# Editing a minibinder against a GrpB family protein

The starting design was an 81-residue minibinder directed at a GrpB family protein from Xanthomonadaceae.

Target sequence: MLVPYSPTWPLIFQDLCQELLPAFTGVPIEILHIGSTAVPGLAAKPVIDLLLGAPTLTTIEARIADLVQLDYTYRPHYEAAIPQRRYFVKDIAGDLRIHLHGVEHGGRLWREHLRFRDLLRADDARRCEYEALKRRLAITHAGDKTAYTLAKGAYIRSLLSAMEE

Starting design: MKRDFDLKILEVSQKNGLEIKFQASNDGGSIILYPVKATAENVDEQISEHIDFIKKIMTEKNYEKFKKILLKIKNDFLKSQ

Predicted starting complex, target first:
């Protein structure tokens, strides 16, 4: 269910980054707030998407046990389709859900997520278009989460391809 | 795609090796970098790795400022050993 944008979402993101620090001591990382909750004014499901960029995927793999100790659940089955990502989920109070996307810093997934977020932040018309799309897809694909996700992905890829220089 | 960050050193401790806790963020990004726990034996490597990492991320002016801070913290730690 889409809810109005909450200005607390960036604050929760900051708290989550601080909680992740013990798992990555001694290794440089960058964490970005991505996804719909990272775009002011955009209605979204209450899901905080973290994009964690590390020097290599091996860096992330070496810290899976530490992330599990922080109550993240590792989801390796997505790697067949997305071998460049290590994916984790966590539920917290208030029905807030956390998605942690571990990727190589500066790789294609890193750049695509960053660029998409920034495009929506910079362009109110694109933000409104994306919100309208999500509402239509939620109706069209009610009960079919896979179809909903595929249709969103197609829009994102089309937008990023159109902006290629 | 290099960006300007506001750099904040939150904590530097030399009690059990070198520990640096910092926050780097920008107005539009809410991006946080958290780095260092090192010993005298590996501090050169760890600081160099962090310097190389921020070079890819920050504008040249921003990078040079932060590099200078990290190198000073490293050198102060090594002198105290």
């Amino acid at each position: 269910m889409l809810v109005p944008y909450s200005p607390t979402w960036p604050l929760i993101f900051q708290d989550l980054c601080q909680e992740l620090l013990p798992a990555f001591t001694g290794v440089p990382i960058e964490i970005l707030h991505i996804g719909s909750t990272a775009v002011p004014g955009l209605a979204a499901k209450p899901v905080i998407d973290l994009l964690l960029g590390a020097p290599t995927l091996t860096t992330i793999e070496a810290r899976i046990a530490d992330l599990v100790q922080l109550d993240y659940t590792y989801r390796p089955h997505y790697e067949a389709a997305i071998p460049q990502r290590r994916y984790f989920v966590k539920d917290i109070a208030g029905d807030l859900r956390i998605h942690l996307h571990g990727v190589e810093h500066g790789g294609r997934l890193w750049r695509e997520h960053l660029r998409f977020r920034d495009l929506l932040r910079a362009d109110d018309a694109r933000r409104c278009e994306y919100e309208a799309l999500k509402r239509r897809l939620a109706i069209t694909h009610a009960g079919d989460k896979t179809a909903y996700t595929l249709a969103k992905g197609a829009y994102i890829r089309s937008l990023l391809s159109a902006m290629e220089e | 795609m290099k960006r300007d960050f506001d750099l904040k050193i939150l904590e530097v401790s030399q009690k059990n090796g070198l520990e640096i806790k910092f926050q780097a963020s920008n107005d539009g990004g809410s991006i946080i970098l958290y780095p260092v726990k090192a010993t005298a034996e590996n501090v050169d490597e760890q600081i160099s790795e962090h310097i190389d990492f921020i070079k890819k991320i920050m504008t040249e002016k921003n990078y040079e400022k932060f590099k200078k801070i990290l190198l000073k913290i490293k050198n102060d730690f090594l002198k105290s050993q």

The binder sat along a loop and strand of the target running from T25 to E30. On its third strand, P35 made a backbone hydrogen bond with target G26, and K37 lay against T25. Its first helix rested Q46, H50, F53 and I57 on target G26, P28, I29, E30 and H105. From the binder's loops, R3 formed a salt bridge with target E30, and the backbone of G28 hydrogen-bonded to R121.

All structures and outcomes here were computed, not measured in an assay. Each design was built from and compared with the best one so far, called the reference. Edits always name binder residues.

## The helix and loops around target E30

The first design combined F5Y, at a loop residue that grazed target E30, with I57K, at a helix residue that packed on E30 and H105. It would seem that the pair left predicted affinity far lower. No reliable pose emerged, so contacts could not explain the drop.

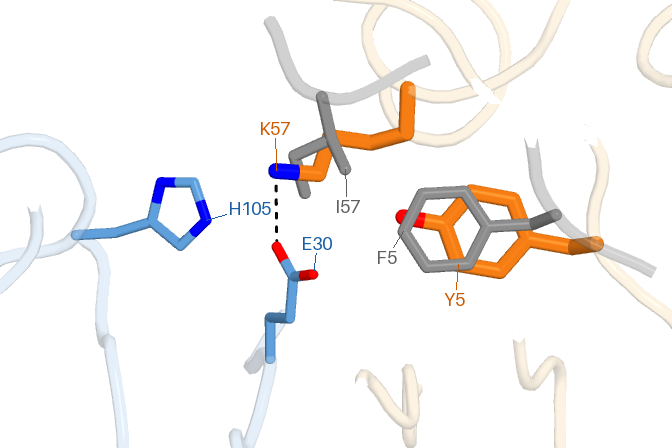
Binder edits I57K and F5Y near target E30 and H105, with old side chains in gray, new ones in orange and target residues in blue. Only one of the repeated predictions is pictured each time, with dashes for its possible hydrogen bonds; the description keeps to bonds found in a majority of the models.

H50F replaced a helix residue lying on target P28, while I57Y again changed the contact with E30 and H105. With these edits, the modelled hold on the target loosened sharply. The binder's placement was uncertain; two larger rings may have crowded the helix face.

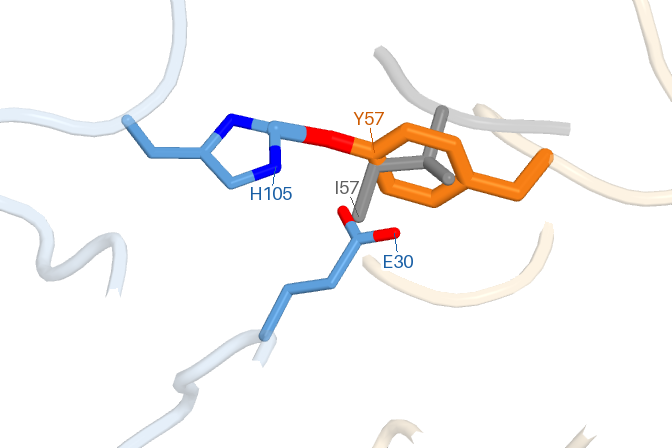
Binder edit I57Y beside target E30 and H105.

F5Y returned alongside G28V, at the loop glycine whose backbone bonded to target R121. After these edits, the binder was predicted to hold on far more loosely than the reference, again without a trustworthy pose. Valine could have strained the loop, but F5Y was never tried alone and might equally have been responsible.

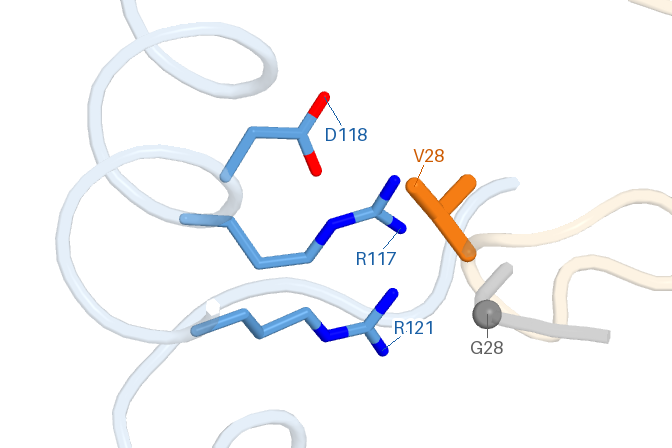
Binder edit G28V, laid onto the earlier design's pose, with target R117, D118 and R121.

## The third strand and its neighbors

L33M changed a third-strand leucine that only brushed target I29. Against the reference, it was computed to be about equivalent and was not kept. The methionine packed on target L21, apparently trading one modest hydrophobic contact for another.

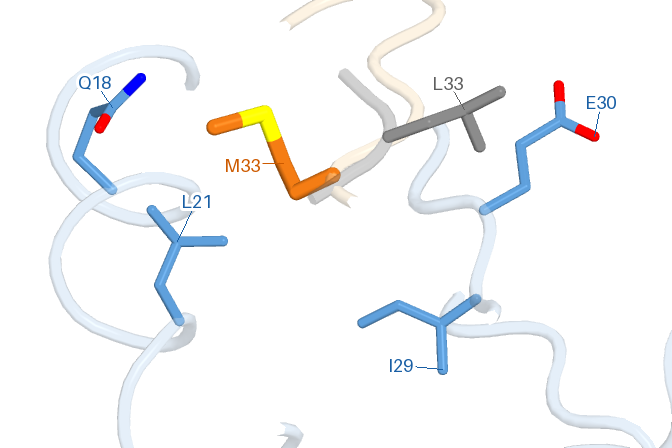
Binder edit L33M with target Q18, L21, I29 and E30.

I31R altered a strand residue in light contact with target F13, E30 and I31, and I57R replaced the helix isoleucine on E30 and H105. The two appeared to leave predicted affinity far lower, with no dependable pose to inspect. Charged groups can be costly to bury where isoleucines sat, though neither edit could be singled out.

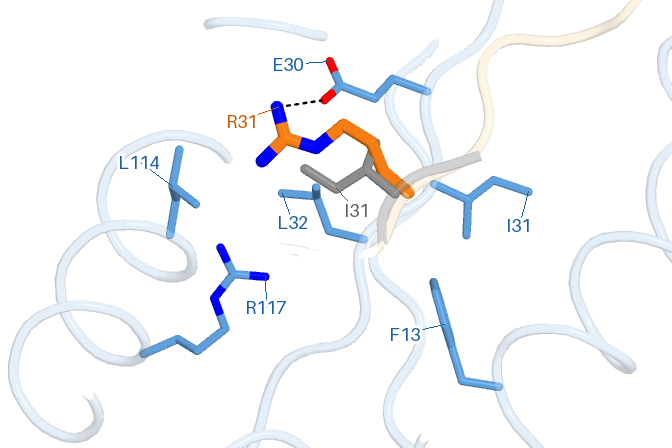
Binder edit I31R with target F13, E30, I31, L32, L114 and R117.

The next design paired I9K, at a first-strand position with no lasting target contact, with P35H, at the proline whose backbone bonded to target G26. With these edits, the predicted hold tightened greatly, and this became the reference.

K9 hydrogen-bonded to target Q18. H35 kept the backbone bond, packed on L21 and T25, and added a hydrogen bond to T25. Replacing proline also frees a backbone NH and generally suits a strand better. Either edit, or both, could have supplied the gain.

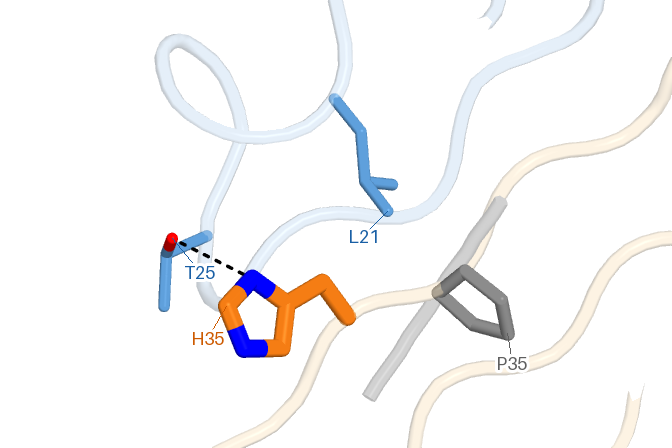
Binder edit P35H beside target L21 and T25.

G28P and I31M followed. In the new reference, the backbone of binder G28 bonded to target R117 and R121, while binder I31 packed on F13, Q14 and C17 and paired backbones with target I31. After the edits, the binder was expected to hold on more tightly, and both were carried forward.

P28 of the binder only skimmed target F13 and R121, and M31 kept the backbone pairing. Binder I57 lost its contact with E30, but binder D27 gained salt bridges with target R117 and R121, despite nearing the like-charged D118. A stiffer loop may have presented the aspartate to the arginines, although the two edits were not separated.

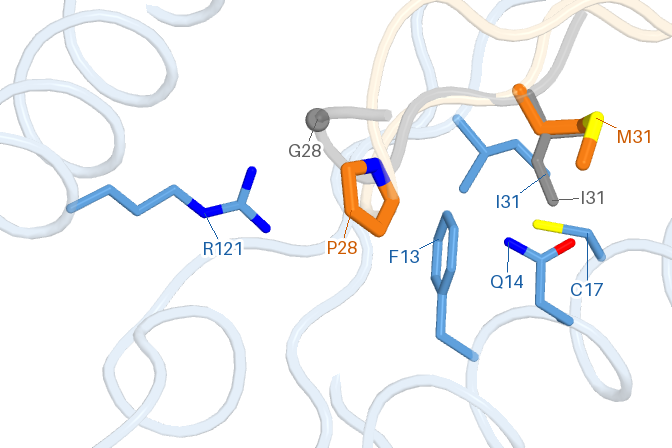
Binder edits I31M and G28P with target F13, Q14, C17, I31 and R121.

## The surface around target P28 and the periphery

Y34F changed a strand residue lying on target V27 and P28, and F53K replaced the helix ring covering P28, I29, E30 and H105. Compared with the reference, the design was predicted to be about equivalent and was set aside.

F34 retained only P28. K53 packed on P28 and H105 and hydrogen-bonded to H105, while binder I57 left H105 and binder K21 reached target L21. The new contacts may have offset the lost packing.

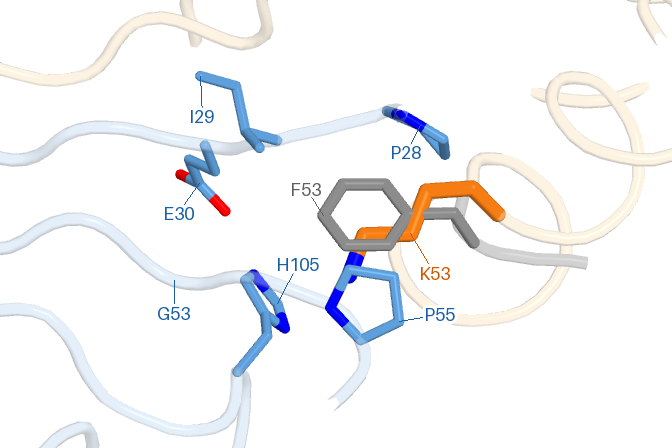
Binder edit F53K with target P28, I29, E30, G53, P55 and H105.

Q14E put a charge on a binder loop residue with no consistent target contact. It would seem that this left predicted affinity about where it was, and the reference stood. The glutamate made no lasting contact either, so it probably lay too far away to matter.

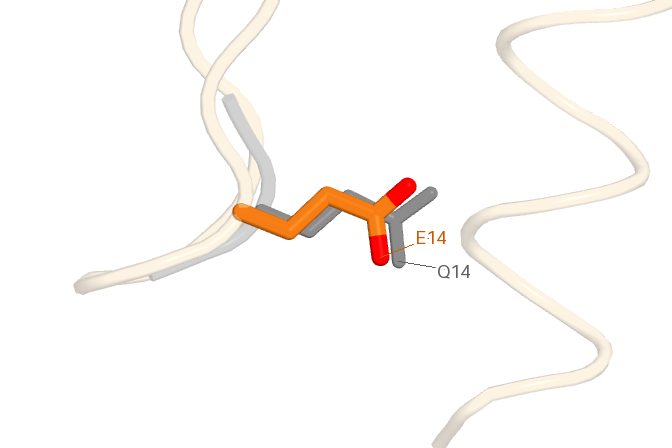
Binder edit Q14E, with no target residue close enough to be drawn.

Two helix edits came next: Q46D, at a residue just touching target G26, and F53Q, at the ring spanning P28, I29, E30 and H105. With them, the modelled hold loosened.

D46 had no stable contact, and Q53 kept only P28. New contacts formed from binder N26, K56 and I57 to target E30, P55 and P28, respectively, suggesting a shifted pose. Unlike lysine, glutamine at 53 did not reach H105, which may have mattered, though Q46D could have contributed.

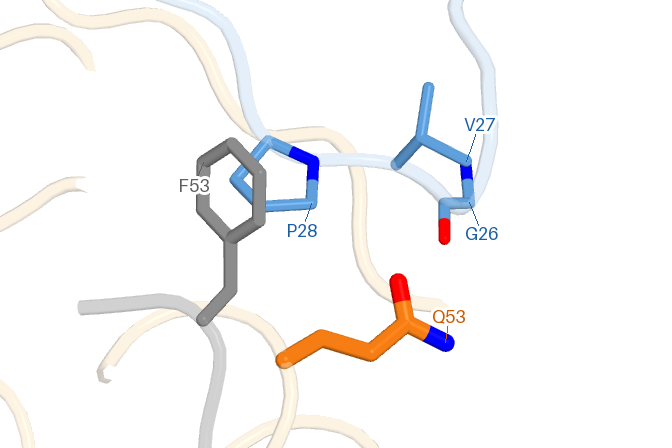
Binder edit F53Q, with the old binder laid onto the new pose, near target G26, V27 and P28.

## The strand facing target C17 and L21, and the flanking contacts

H35L replaced the histidine that packed on target L21 and T25 and hydrogen-bonded to T25 and the G26 backbone. After this edit, the binder was predicted to hold on about as tightly as the reference, which was retained.

Leucine kept the packing and backbone bond but lost the bond to T25. Binder K21 and Y34 picked up contacts with target L21 and G26. The histidine's side-chain bond therefore looked dispensable.

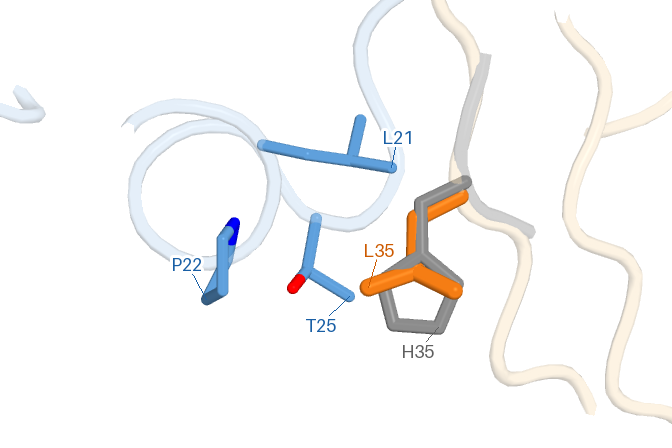
Binder edit H35L with target L21, P22 and T25.

L33Q changed a leucine that by now packed on target C17, L21, I29 and I31 and paired backbones with I29. Against the reference, it was computed to be stronger, and it took over as the reference.

Glutamine kept all of these contacts except I31 and added a hydrogen bond to the backbone of target C17. Binder Y34 also gained contact with G26. Glutamine probably suited the site because its methylenes could pack while its amide reached a polar partner among hydrophobic side chains.

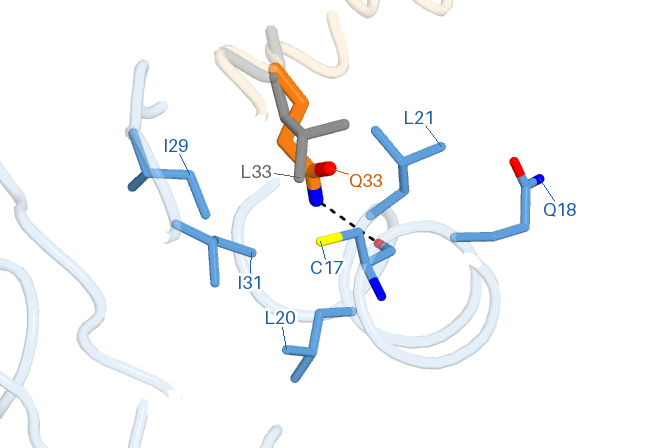
Binder edit L33Q with target C17, Q18, L20, L21, I29 and I31.

Q33Y then put a ring in place of that glutamine, which bonded to target C17 and lay against L21 and I29. This appeared to leave predicted affinity far lower.

Tyrosine packed on target C17, L21, I29 and I31 and kept the backbone pairing, but the bond to C17 vanished and binder H35 lost L21. Binder D27 also moved away from target D118. Since leucine had lacked the C17 bond too, the ring's bulk probably added to the damage.

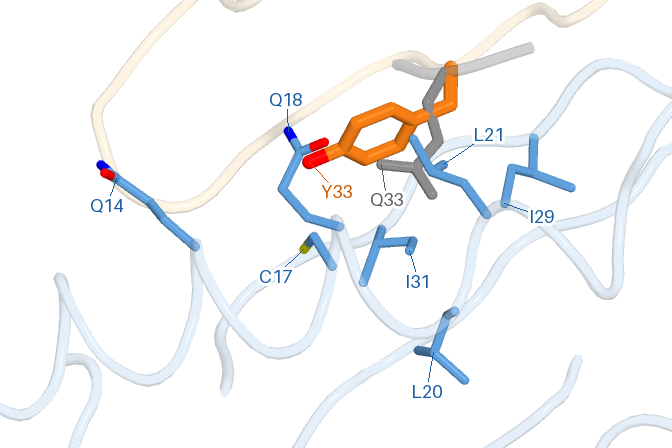
Binder edit Q33Y with target Q14, C17, Q18, L20, L21, I29 and I31.

R3F removed the loop arginine's salt bridge with target E30, while F53V shrank the helix ring on P28, I29, E30 and H105. With both, the predicted hold loosened severely, and no credible pose was found. Losing two contacts with E30 at once was a plausible but unconfirmed cause.

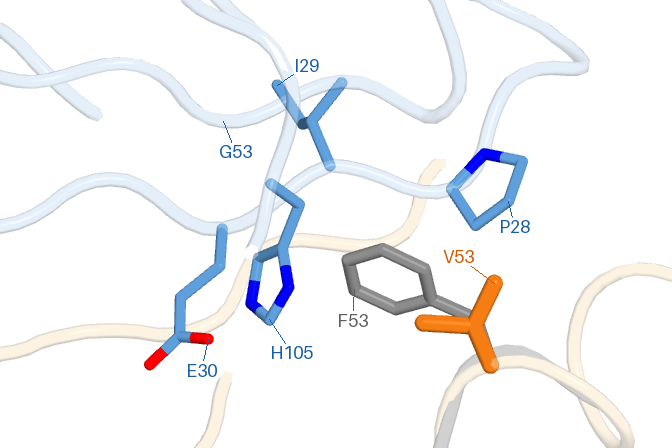
Binder edit F53V with target P28, I29, E30, G53 and H105.

Q33I and H35Y replaced the strand residues that hydrogen-bonded to target C17 and T25 and shared L21. After these edits, the binder was expected to hold on more loosely than the reference.

Both new residues packed and kept their backbone bonds, but both side-chain hydrogen bonds disappeared. Since H35L had shed the T25 bond harmlessly, the C17 bond seemed the likelier loss, although tyrosine's size at 35 was never tested alone.

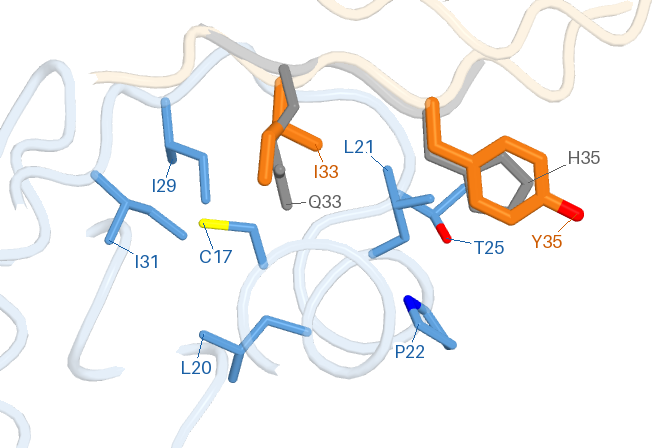
Binder edits Q33I and H35Y with target C17, L20, L21, P22, T25, I29 and I31.

## The whole interface

The best design carried I9K, G28P, I31M, L33Q and P35H. It was predicted to bind far more strongly than the start, with a confidently modelled interface.

Final design: MKRDFDLKKLEVSQKNGLEIKFQASNDPGSMIQYHVKATAENVDEQISEHIDFIKKIMTEKNYEKFKKILLKIKNDFLKSQ

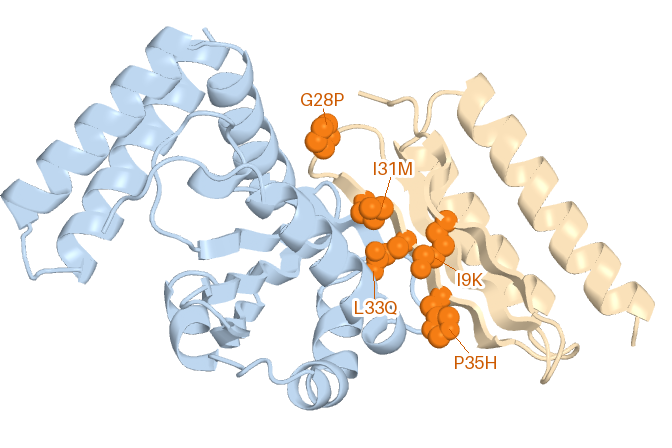
The final complex, with the target in pale blue, the binder in pale orange and side chains that differ from the start as orange spheres.

The predictions favored a binder whose residues 29, 31, 33 and 35 paired backbones with target H33, I31, I29 and G26. Position 33 did best with glutamine, which could both pack and bond to the C17 backbone. Position 35 accepted histidine or leucine against target L21 and T25. Around the strand, the favored design set binder K9 against target Q18 and R3 against E30, and, with P28 and M31 present, D27 against R117 and R121.

On the helix, the predictions favored a side chain at 53 that reached both target P28 and H105, as phenylalanine and lysine did. They argued against tyrosine at 33. Shorter residues at 53, charged or aromatic residues at 57, and F5Y also looked best avoided, although those edits were only ever tried in pairs.